Side-chain swaps in a nanobody against a Streptomycetaceae anti-sigma factor antagonist

Target, the anti-sigma factor antagonist: MEQTLAVTLDQRGGLTVLTLVGDIDHDTRPLLDGLLTRLPDPPGRIRVDMRGVPFMDSAGLHFLVELRRRQTTSGADVPTLVGVQEQPAGVLQLSGLDALLGIAA

Starting nanobody: QVQLVESGGGLVQPGGSLRLSCVDSRSTLDNYILNWYRQAPGKERELVAALLPEDYAEYADSVKGRFTISRDNAKNTVYLQMRDLKPEDTAVYYCNLFHLKRLEAAPWGQGTQVTVSS

Here is the predicted structure of the unmutated complex.
């Protein structure tokens, strides 16, 4: 495997935890699109663990927006991000999308 | 550099409507996230609406169902249609552009004042 992003989906009761490790960019977007197809239907709560993500660009923003849209159109809570590092936090802040997602310590 | 000019604000009664405009005379709206923010006296600036490529709109909970963000590419203009206005919507409104390739936000404009009072 030559991909720089690892994705893990773990389900526990009504919570799905998406763990991302590595850079999120255009090259890794197909992994994220694939992850969206594996989410439970109907959806439960979603937590995105970004402790292992030092960098993201617009591909990350598109993924998070799509995840949010999926949750809200189904009447579920917005996703919560945990462990957001400095660079991804800056991208969320500059784009304004940090206000539209759950952000936890 | 990019110069954002907001307009369309004013004084309106509760329940009224306004349409805000934001124009960028020097760039197309492609490859940007298009945002509206607002700032009331003594408060931090807060996101009100965002328009992603392909016209995917996102809204703050406080304005969902009442505000609509849109764009007119031919005029390089971003709009915020505000309906059912409330005193809590009183603020200076700013548009903002975030460039998807450069990962940068445009400088803030002067904003346009919206005042909702009886």
């Amino acid at each position: 495997m030559e991909q720089t992003l690892a994705v893990t989906l773990d389900q526990r009761g009504g919570l799905t935890v998406l763990t991302l490790v590595g850079d999120i960019d255009h090259d890794t977007r197909p992994l994220l699109d694939g992850l969206l197809t594996r989410l439970p239907d109907p959806p439960g709560r979603i937590r995105v663990d970004m402790r292992g993500v030092p960098f993201m660009d617009s591909a990350g923003l598109h993924f998070l927006v799509e995840l949010r849209r999926r949750q809200t159109t189904s009447g579920a809570d917005v996703p919560t991000l945990v462990g957001v590092q400095e660079q991804p936090a800056g991208v969320l802040q500059l784009s304004g999308l940090d206000a539209l997602l759950g952000i936890a310590a | 550099q990019v110069q954002l000019v907001e307009s369309g604000g004013g004084l309106v009664q509760p329940g009224g409507s306004l349409r805000l405009s934001c124009v960028d005379s020097r760039s197309t709206l492609d490859n940007y996230i298009l945002n509206w923010y607002r700032q009331a006296p003594g408060k931090e600036r807060e996101l009100v609406a965002a328009l992603l490529p392909e016209d995917y709109a996102e809204y703050a909970d406080s304005v969902k169902g009442r505000f609509t963000i849109s764009r007119d590419n031919a005029k390089n203009t971003v709009y915020l249609q505000m309906r059912d206005l409330k005193p809590e919507d009183t603020a200076v409104y700013y548009c903002n552009l975030f460039h998807l390739k450069r990962l940068e936000a445009a400088p803030w404009g002067q904003g346009t004042q919206v005042t909702v009072s009886s």

The site is largely helical, mixing nonpolar target residues (Val65, Leu94, Ala99, Leu100) with polar and charged ones (Asp57, Ser58, Arg68, Arg69, Ser95). The nanobody meets it with all three CDR loops and framework Leu47. Numbering is sequential along each chain and follows no antibody scheme.

All structures and effects are computed, and none is experimentally confirmed. Each variant is built on and compared with the reference, the best design so far. Residues belong to the binder unless marked as the target's.

1. Phe98Gln + Leu100Asp alters CDR3, where Phe98 rests on target Leu94 and Ser95, and Leu100 on target Ser58. The variant's predicted engagement with the target fades. Gln98 hydrogen-bonds to the backbone of target Val91 and Ser95, and Asp100 to target Ser58, but Asn35 loses its bond to the target Ser95 backbone. Asp100 also lies near the like charge of target Asp57. Repulsion and lost nonpolar surface may outweigh the new bonds.

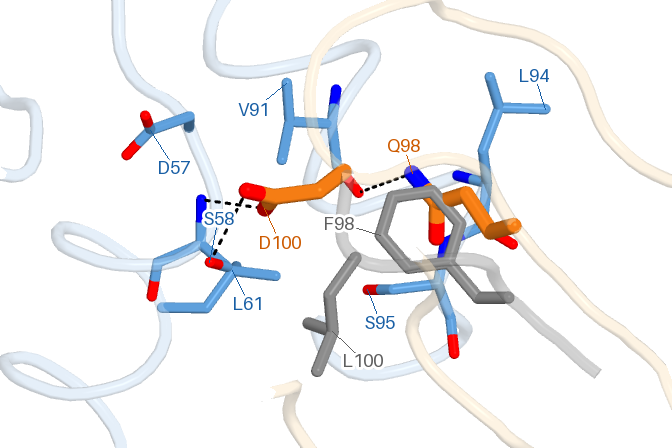
Phe98Gln + Leu100Asp beside target Asp57, Ser58, Leu94 and Ser95, with old side chains gray, new ones orange and target residues blue. Throughout, dashed lines are the polar contacts of just the one model drawn; the discussion ignores those that don't recur across predictions.

2. Leu52Ile + Leu100Phe replaces a CDR2 leucine touching target Val65 and the CDR3 leucine touching target Ser58. On this prediction, the pair would make binding much weaker. Ile52 adds target His62 and Leu97, Phe100 stays on target Ser58, and Leu47 loses target Ala99. These contacts do not explain so large a decline.

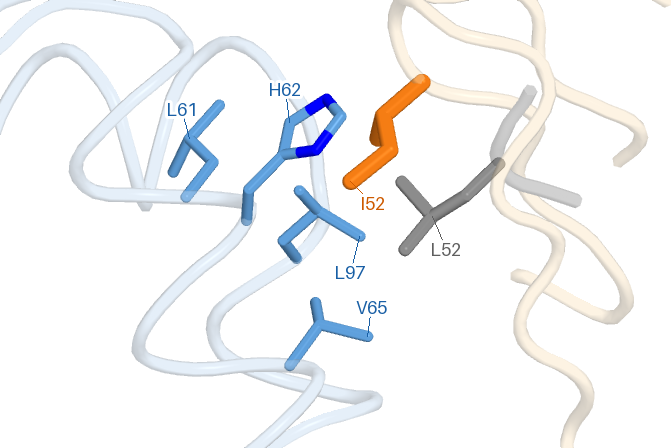
Leu52Ile beside target Leu61, His62, Val65 and Leu97.

3. Tyr32His + Tyr56Pro changes a CDR1 tyrosine with no steady target contact and a CDR2 tyrosine lying against target Arg69. Applied to the reference, the pair favors predicted binding and is carried forward. His32 makes no steady contact, and Pro56 keeps target Arg69. Leu103 gains target Phe55, while Asp55 hydrogen-bonds to target His62 but also nears the like charge of target Glu66. The benefit may be indirect and cannot be assigned to either swap.

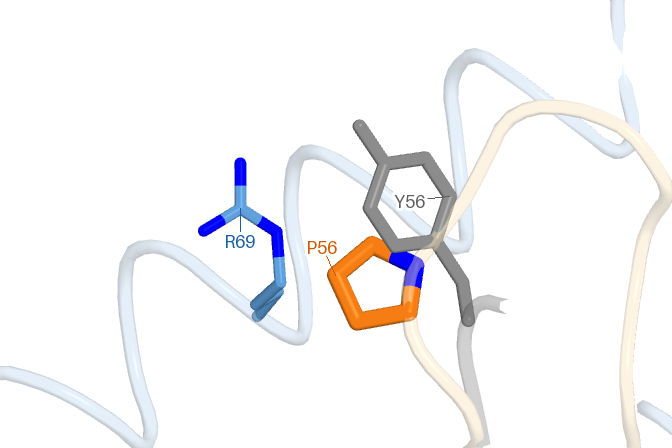
Tyr56Pro beside target Arg69.

4. Phe98Tyr + Ala105Ile enlarges two CDR3 residues that touch target Leu94, with Phe98 also meeting target Ser95. With these swaps, the binder is expected to grip the target far worse. No reliable bound arrangement emerges. An added hydroxyl and a bulkier branched side chain may crowd the area around target Leu94, although either alone could be responsible.

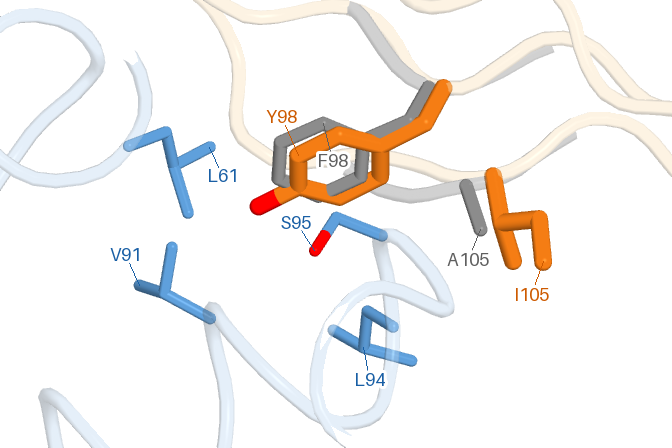
Phe98Tyr + Ala105Ile beside target Leu61, Val91, Leu94 and Ser95.

5. Leu103Ile reshapes a CDR3 side chain lying against target Phe55 and Asp57. Once the swap is made, the modelled interaction is undermined. Ile103 leaves both partners and touches target Val91 instead. Because the two residues are equal in size, the likely cause is shape: isoleucine branches closer to the backbone and may fit this target loop less well.

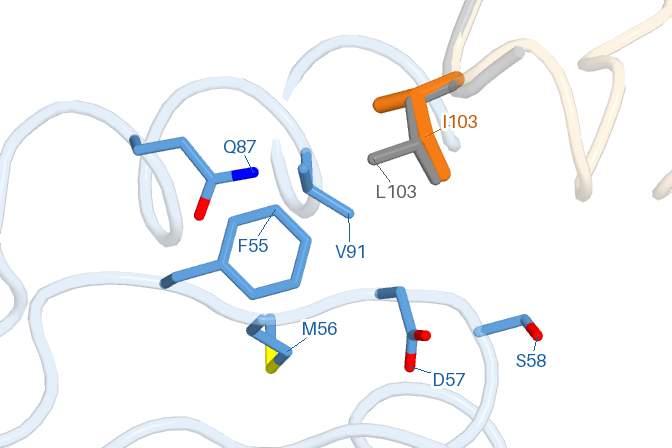
Leu103Ile beside target Phe55, Asp57 and Val91.

6. Tyr59Phe removes the hydroxyl from a CDR2 residue that only grazes target Arg68 and Leu100. The swap seems inconsequential for predicted binding and is not retained. Phe59 remains just as peripheral, suggesting that the hydroxyl contributes little.

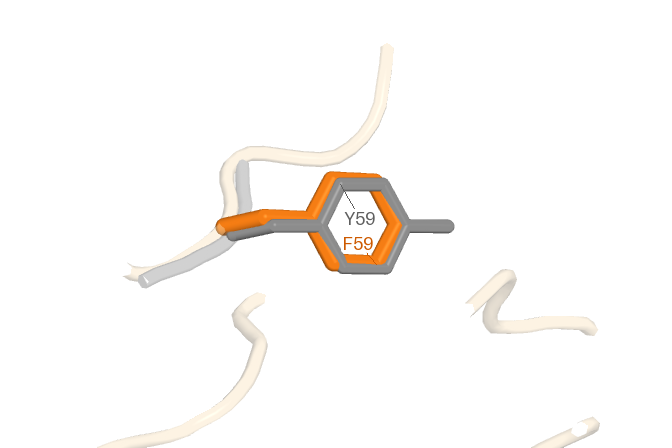
Tyr59Phe, with no target residue near enough to be drawn.

7. Pro53Phe places an aromatic ring at a CDR2 position with no steady target contact. The variant's predicted engagement with the target intensifies, and it becomes the reference. Phe53 settles against target Leu61, His62 and Val65. Asp55 loses its bond to target His62, Glu58 leaves target Val65, and Leu103 trades target Phe55 for Val91. Covering this largely nonpolar helix face with a broad ring probably more than repays the losses.

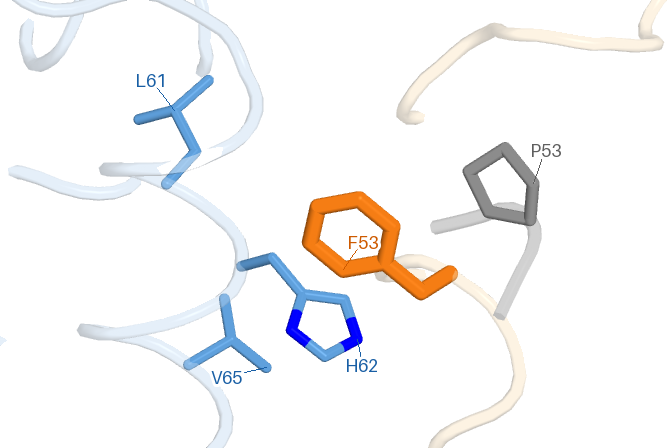
Pro53Phe beside target Leu61, His62 and Val65.

8. Pro56Lys + Phe98Leu replaces the proline on target Arg69 and the ring that now spans target Leu61, Leu94 and Ser95. On this prediction, binding would be much weaker. Lys56 stays on target Arg69, but Leu98 misses target Leu61, and Ala105 loses target Leu94. Looser nonpolar packing is a plausible cause, and placing lysine beside arginine may add a cost.

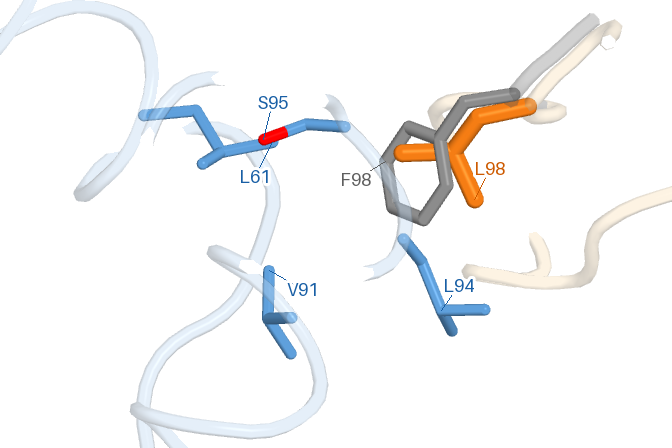
Phe98Leu beside target Leu61, Val91, Leu94 and Ser95.

9. Phe98Val, made alone, shrinks the side chain covering target Leu61, Leu94 and Ser95. Applied to the reference, it strongly disfavors computed binding. The binder can no longer be placed with confidence. This variant isolates the importance of Phe98, and valine is presumably too short to bridge the same target residues.

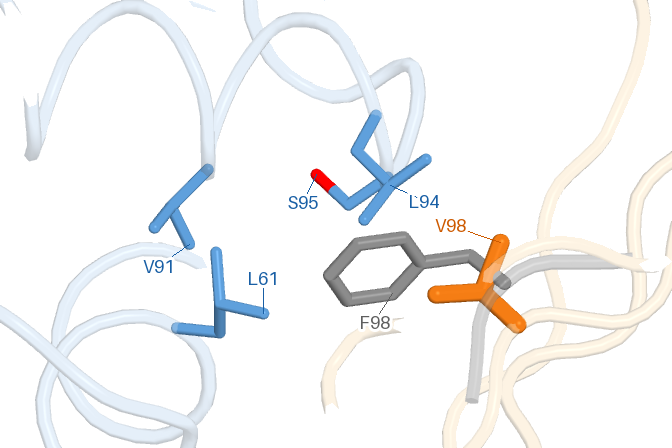
Phe98Val beside target Leu61, Val91, Leu94 and Ser95.

10. Phe53Val removes the ring lying on target Leu61, His62 and Val65. With this swap, the binder is predicted to grip the target worse. Val53 has no steady partner, and Leu103 shifts from target Val91 back to target Phe55. Valine and proline both fail to hold the helix, suggesting that this position needs reach as well as nonpolar character.

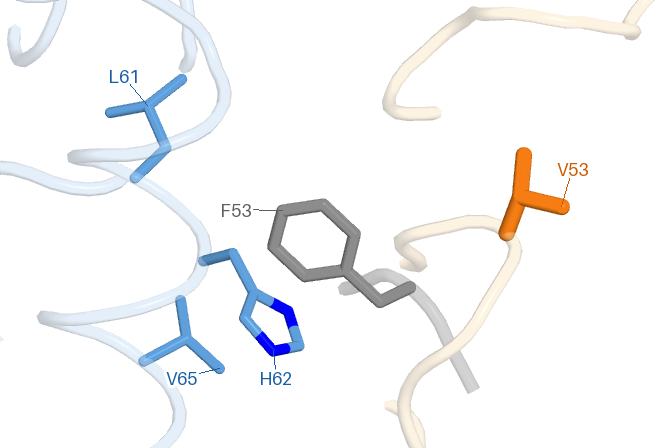
Phe53Val beside target Leu61, His62 and Val65.

11. Leu103Arg introduces a positive charge where leucine touches target Asp57 and Val91. Once it is made, the modelled interaction is severely undermined. Although a salt bridge to target Asp57 might seem available, no dependable complex is obtained. Taken with the isoleucine result, this suggests a preference for leucine's particular nonpolar shape.

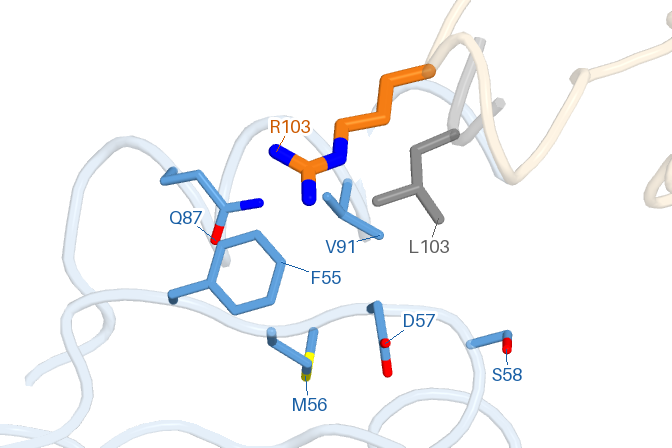
Leu103Arg beside target Phe55, Asp57 and Val91.

12. Pro56Tyr + Ala106Ser restores tyrosine where proline touches target Arg69 and changes a CDR3 alanine with no steady contact. The pair appears favorable to predicted binding and joins the reference. Tyr56 covers target Val65 as well as Arg69, while Ser106 has no steady partner. Leu103 trades target Val91 for Phe55, and Glu54 nears the like charge of target Glu66. Tyrosine's wider coverage may help, but its removal was part of the gain in variant 3, so the accompanying swaps or the presence of Phe53 may matter.

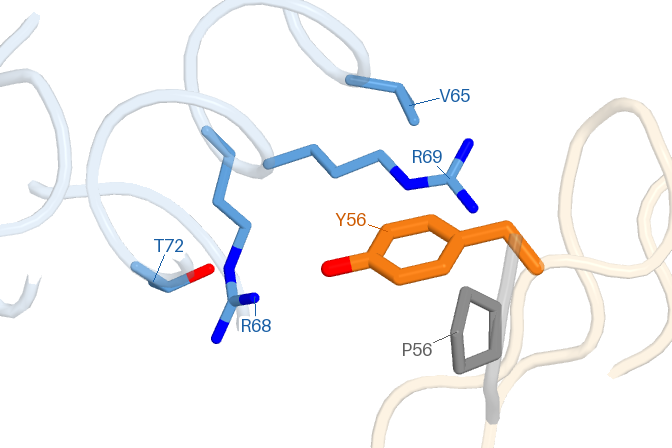
Pro56Tyr beside target Val65, Arg68, Arg69 and Thr72.

13. Glu58Asp + Asn96Val shortens a CDR2 glutamate that forms a salt bridge with target Arg68 and touches target Leu100, and replaces a CDR3 asparagine that brushes target Leu94. The variant's predicted engagement fades sharply. Its position on the target is too uncertain to assign contacts. Aspartate keeps the charge but may be too short for the salt bridge, though Val96 could also be responsible.

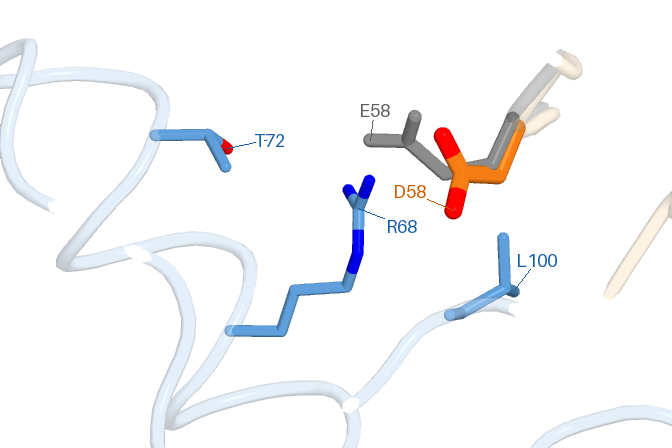
Glu58Asp, laid onto the earlier design's pose, beside target Arg68, Thr72 and Leu100.

14. Phe98Leu + Leu100Phe exchanges the ring on target Leu61, Leu94 and Ser95 with the leucine on target Ser58. On this prediction, the exchange would make binding far weaker. No trustworthy binding geometry results. Composition is unchanged, so the ring's location seems to matter, in keeping with the declines that accompany these swaps in variants 2 and 8.

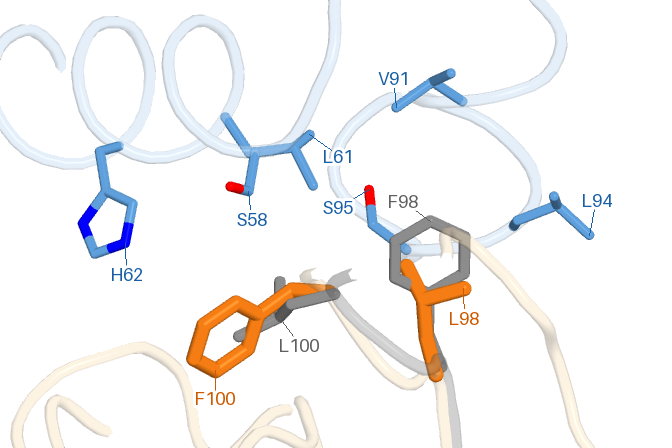
Phe98Leu + Leu100Phe beside target Ser58, Leu61, Leu94 and Ser95.

15. His32Lys + Lys101Ile changes one residue in CDR1 and one in CDR3, neither in steady contact with the target. Applied to the reference, the pair is computed to be about neutral for binding and is not kept. Neither new residue finds a steady partner, which probably explains the tolerance for altered charge.

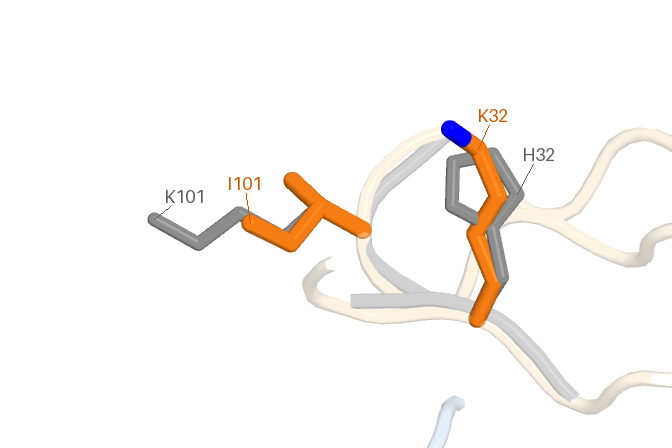
His32Lys + Lys101Ile, with no target residue near enough to be drawn.

16. Phe53Arg + Leu100Asp puts charges in place of the ring on target Leu61, His62 and Val65 and the leucine on target Ser58. With both, the binder is expected to grip the target worse. Arg53 keeps target Val65 and forms a salt bridge with target Glu66, but approaches positively charged target Arg69. Asp100 only skims target Ser58 and Leu61, and Leu103 loses target Phe55. Lost packing and repulsion plausibly outweigh the salt bridge and new contacts made by Leu52 and Tyr56.

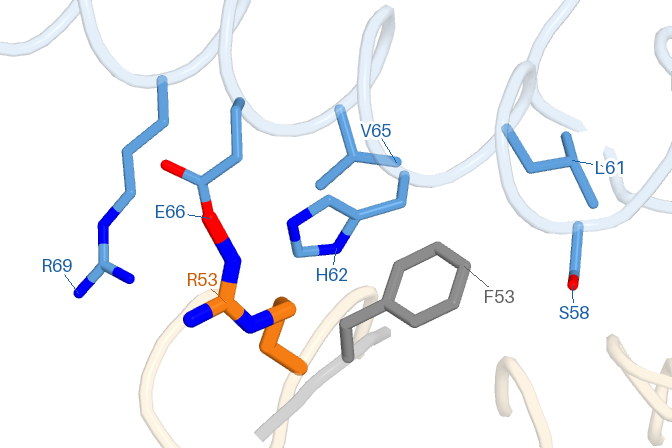
Phe53Arg beside target Leu61, His62, Val65, Glu66 and Arg69.

The best design overall is variant 12, which differs from the start by Tyr32His + Pro53Phe + Ala106Ser. Its interface is confidently modelled, and it is predicted to bind far better than the starting nanobody. Of the retained swaps, only Pro53Phe is tested alone.

Final nanobody: QVQLVESGGGLVQPGGSLRLSCVDSRSTLDNHILNWYRQAPGKERELVAALLFEDYAEYADSVKGRFTISRDNAKNTVYLQMRDLKPEDTAVYYCNLFHLKRLEASPWGQGTQVTVSS

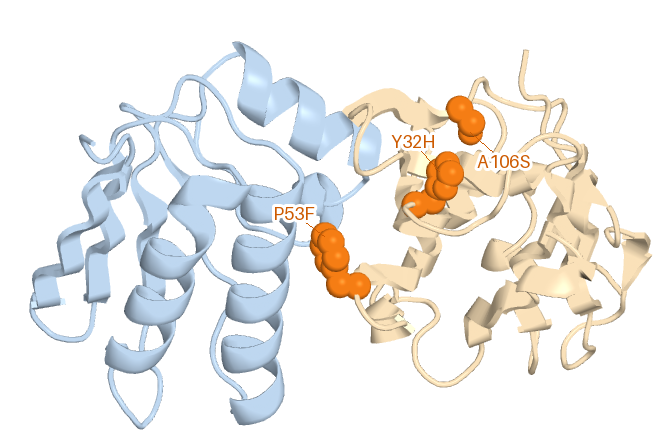
The whole final complex, with the target pale blue, the binder pale orange and the side chains that differ from the start as orange spheres.

Against this target, the predictions favor two phenylalanine anchors: Phe98 across target Leu61, Leu94 and Ser95, and Phe53 on target Leu61, His62 and Val65. They also favor leucine at binder position 103, against target Phe55 and Asp57. Paired swaps give less direct support for keeping Leu100 on target Ser58 and the full length of Glu58 for its salt bridge to target Arg68. Tyr56 suits target Val65 and Arg69, although proline is also accommodated. Leu47, Leu52 and Ala105 supply further nonpolar contact, and Asn35 bonds to the backbone of target Ser95, but none is tested alone.

The predictions disfavor shrinking either anchor, placing isoleucine or arginine at position 103, and enlarging positions 98 and 105 together. They also disfavor the variants that trade nonpolar packing for new hydrogen bonds or salt bridges. Binder positions 32, 59 and 101, which make little or no contact, appear to leave the most freedom.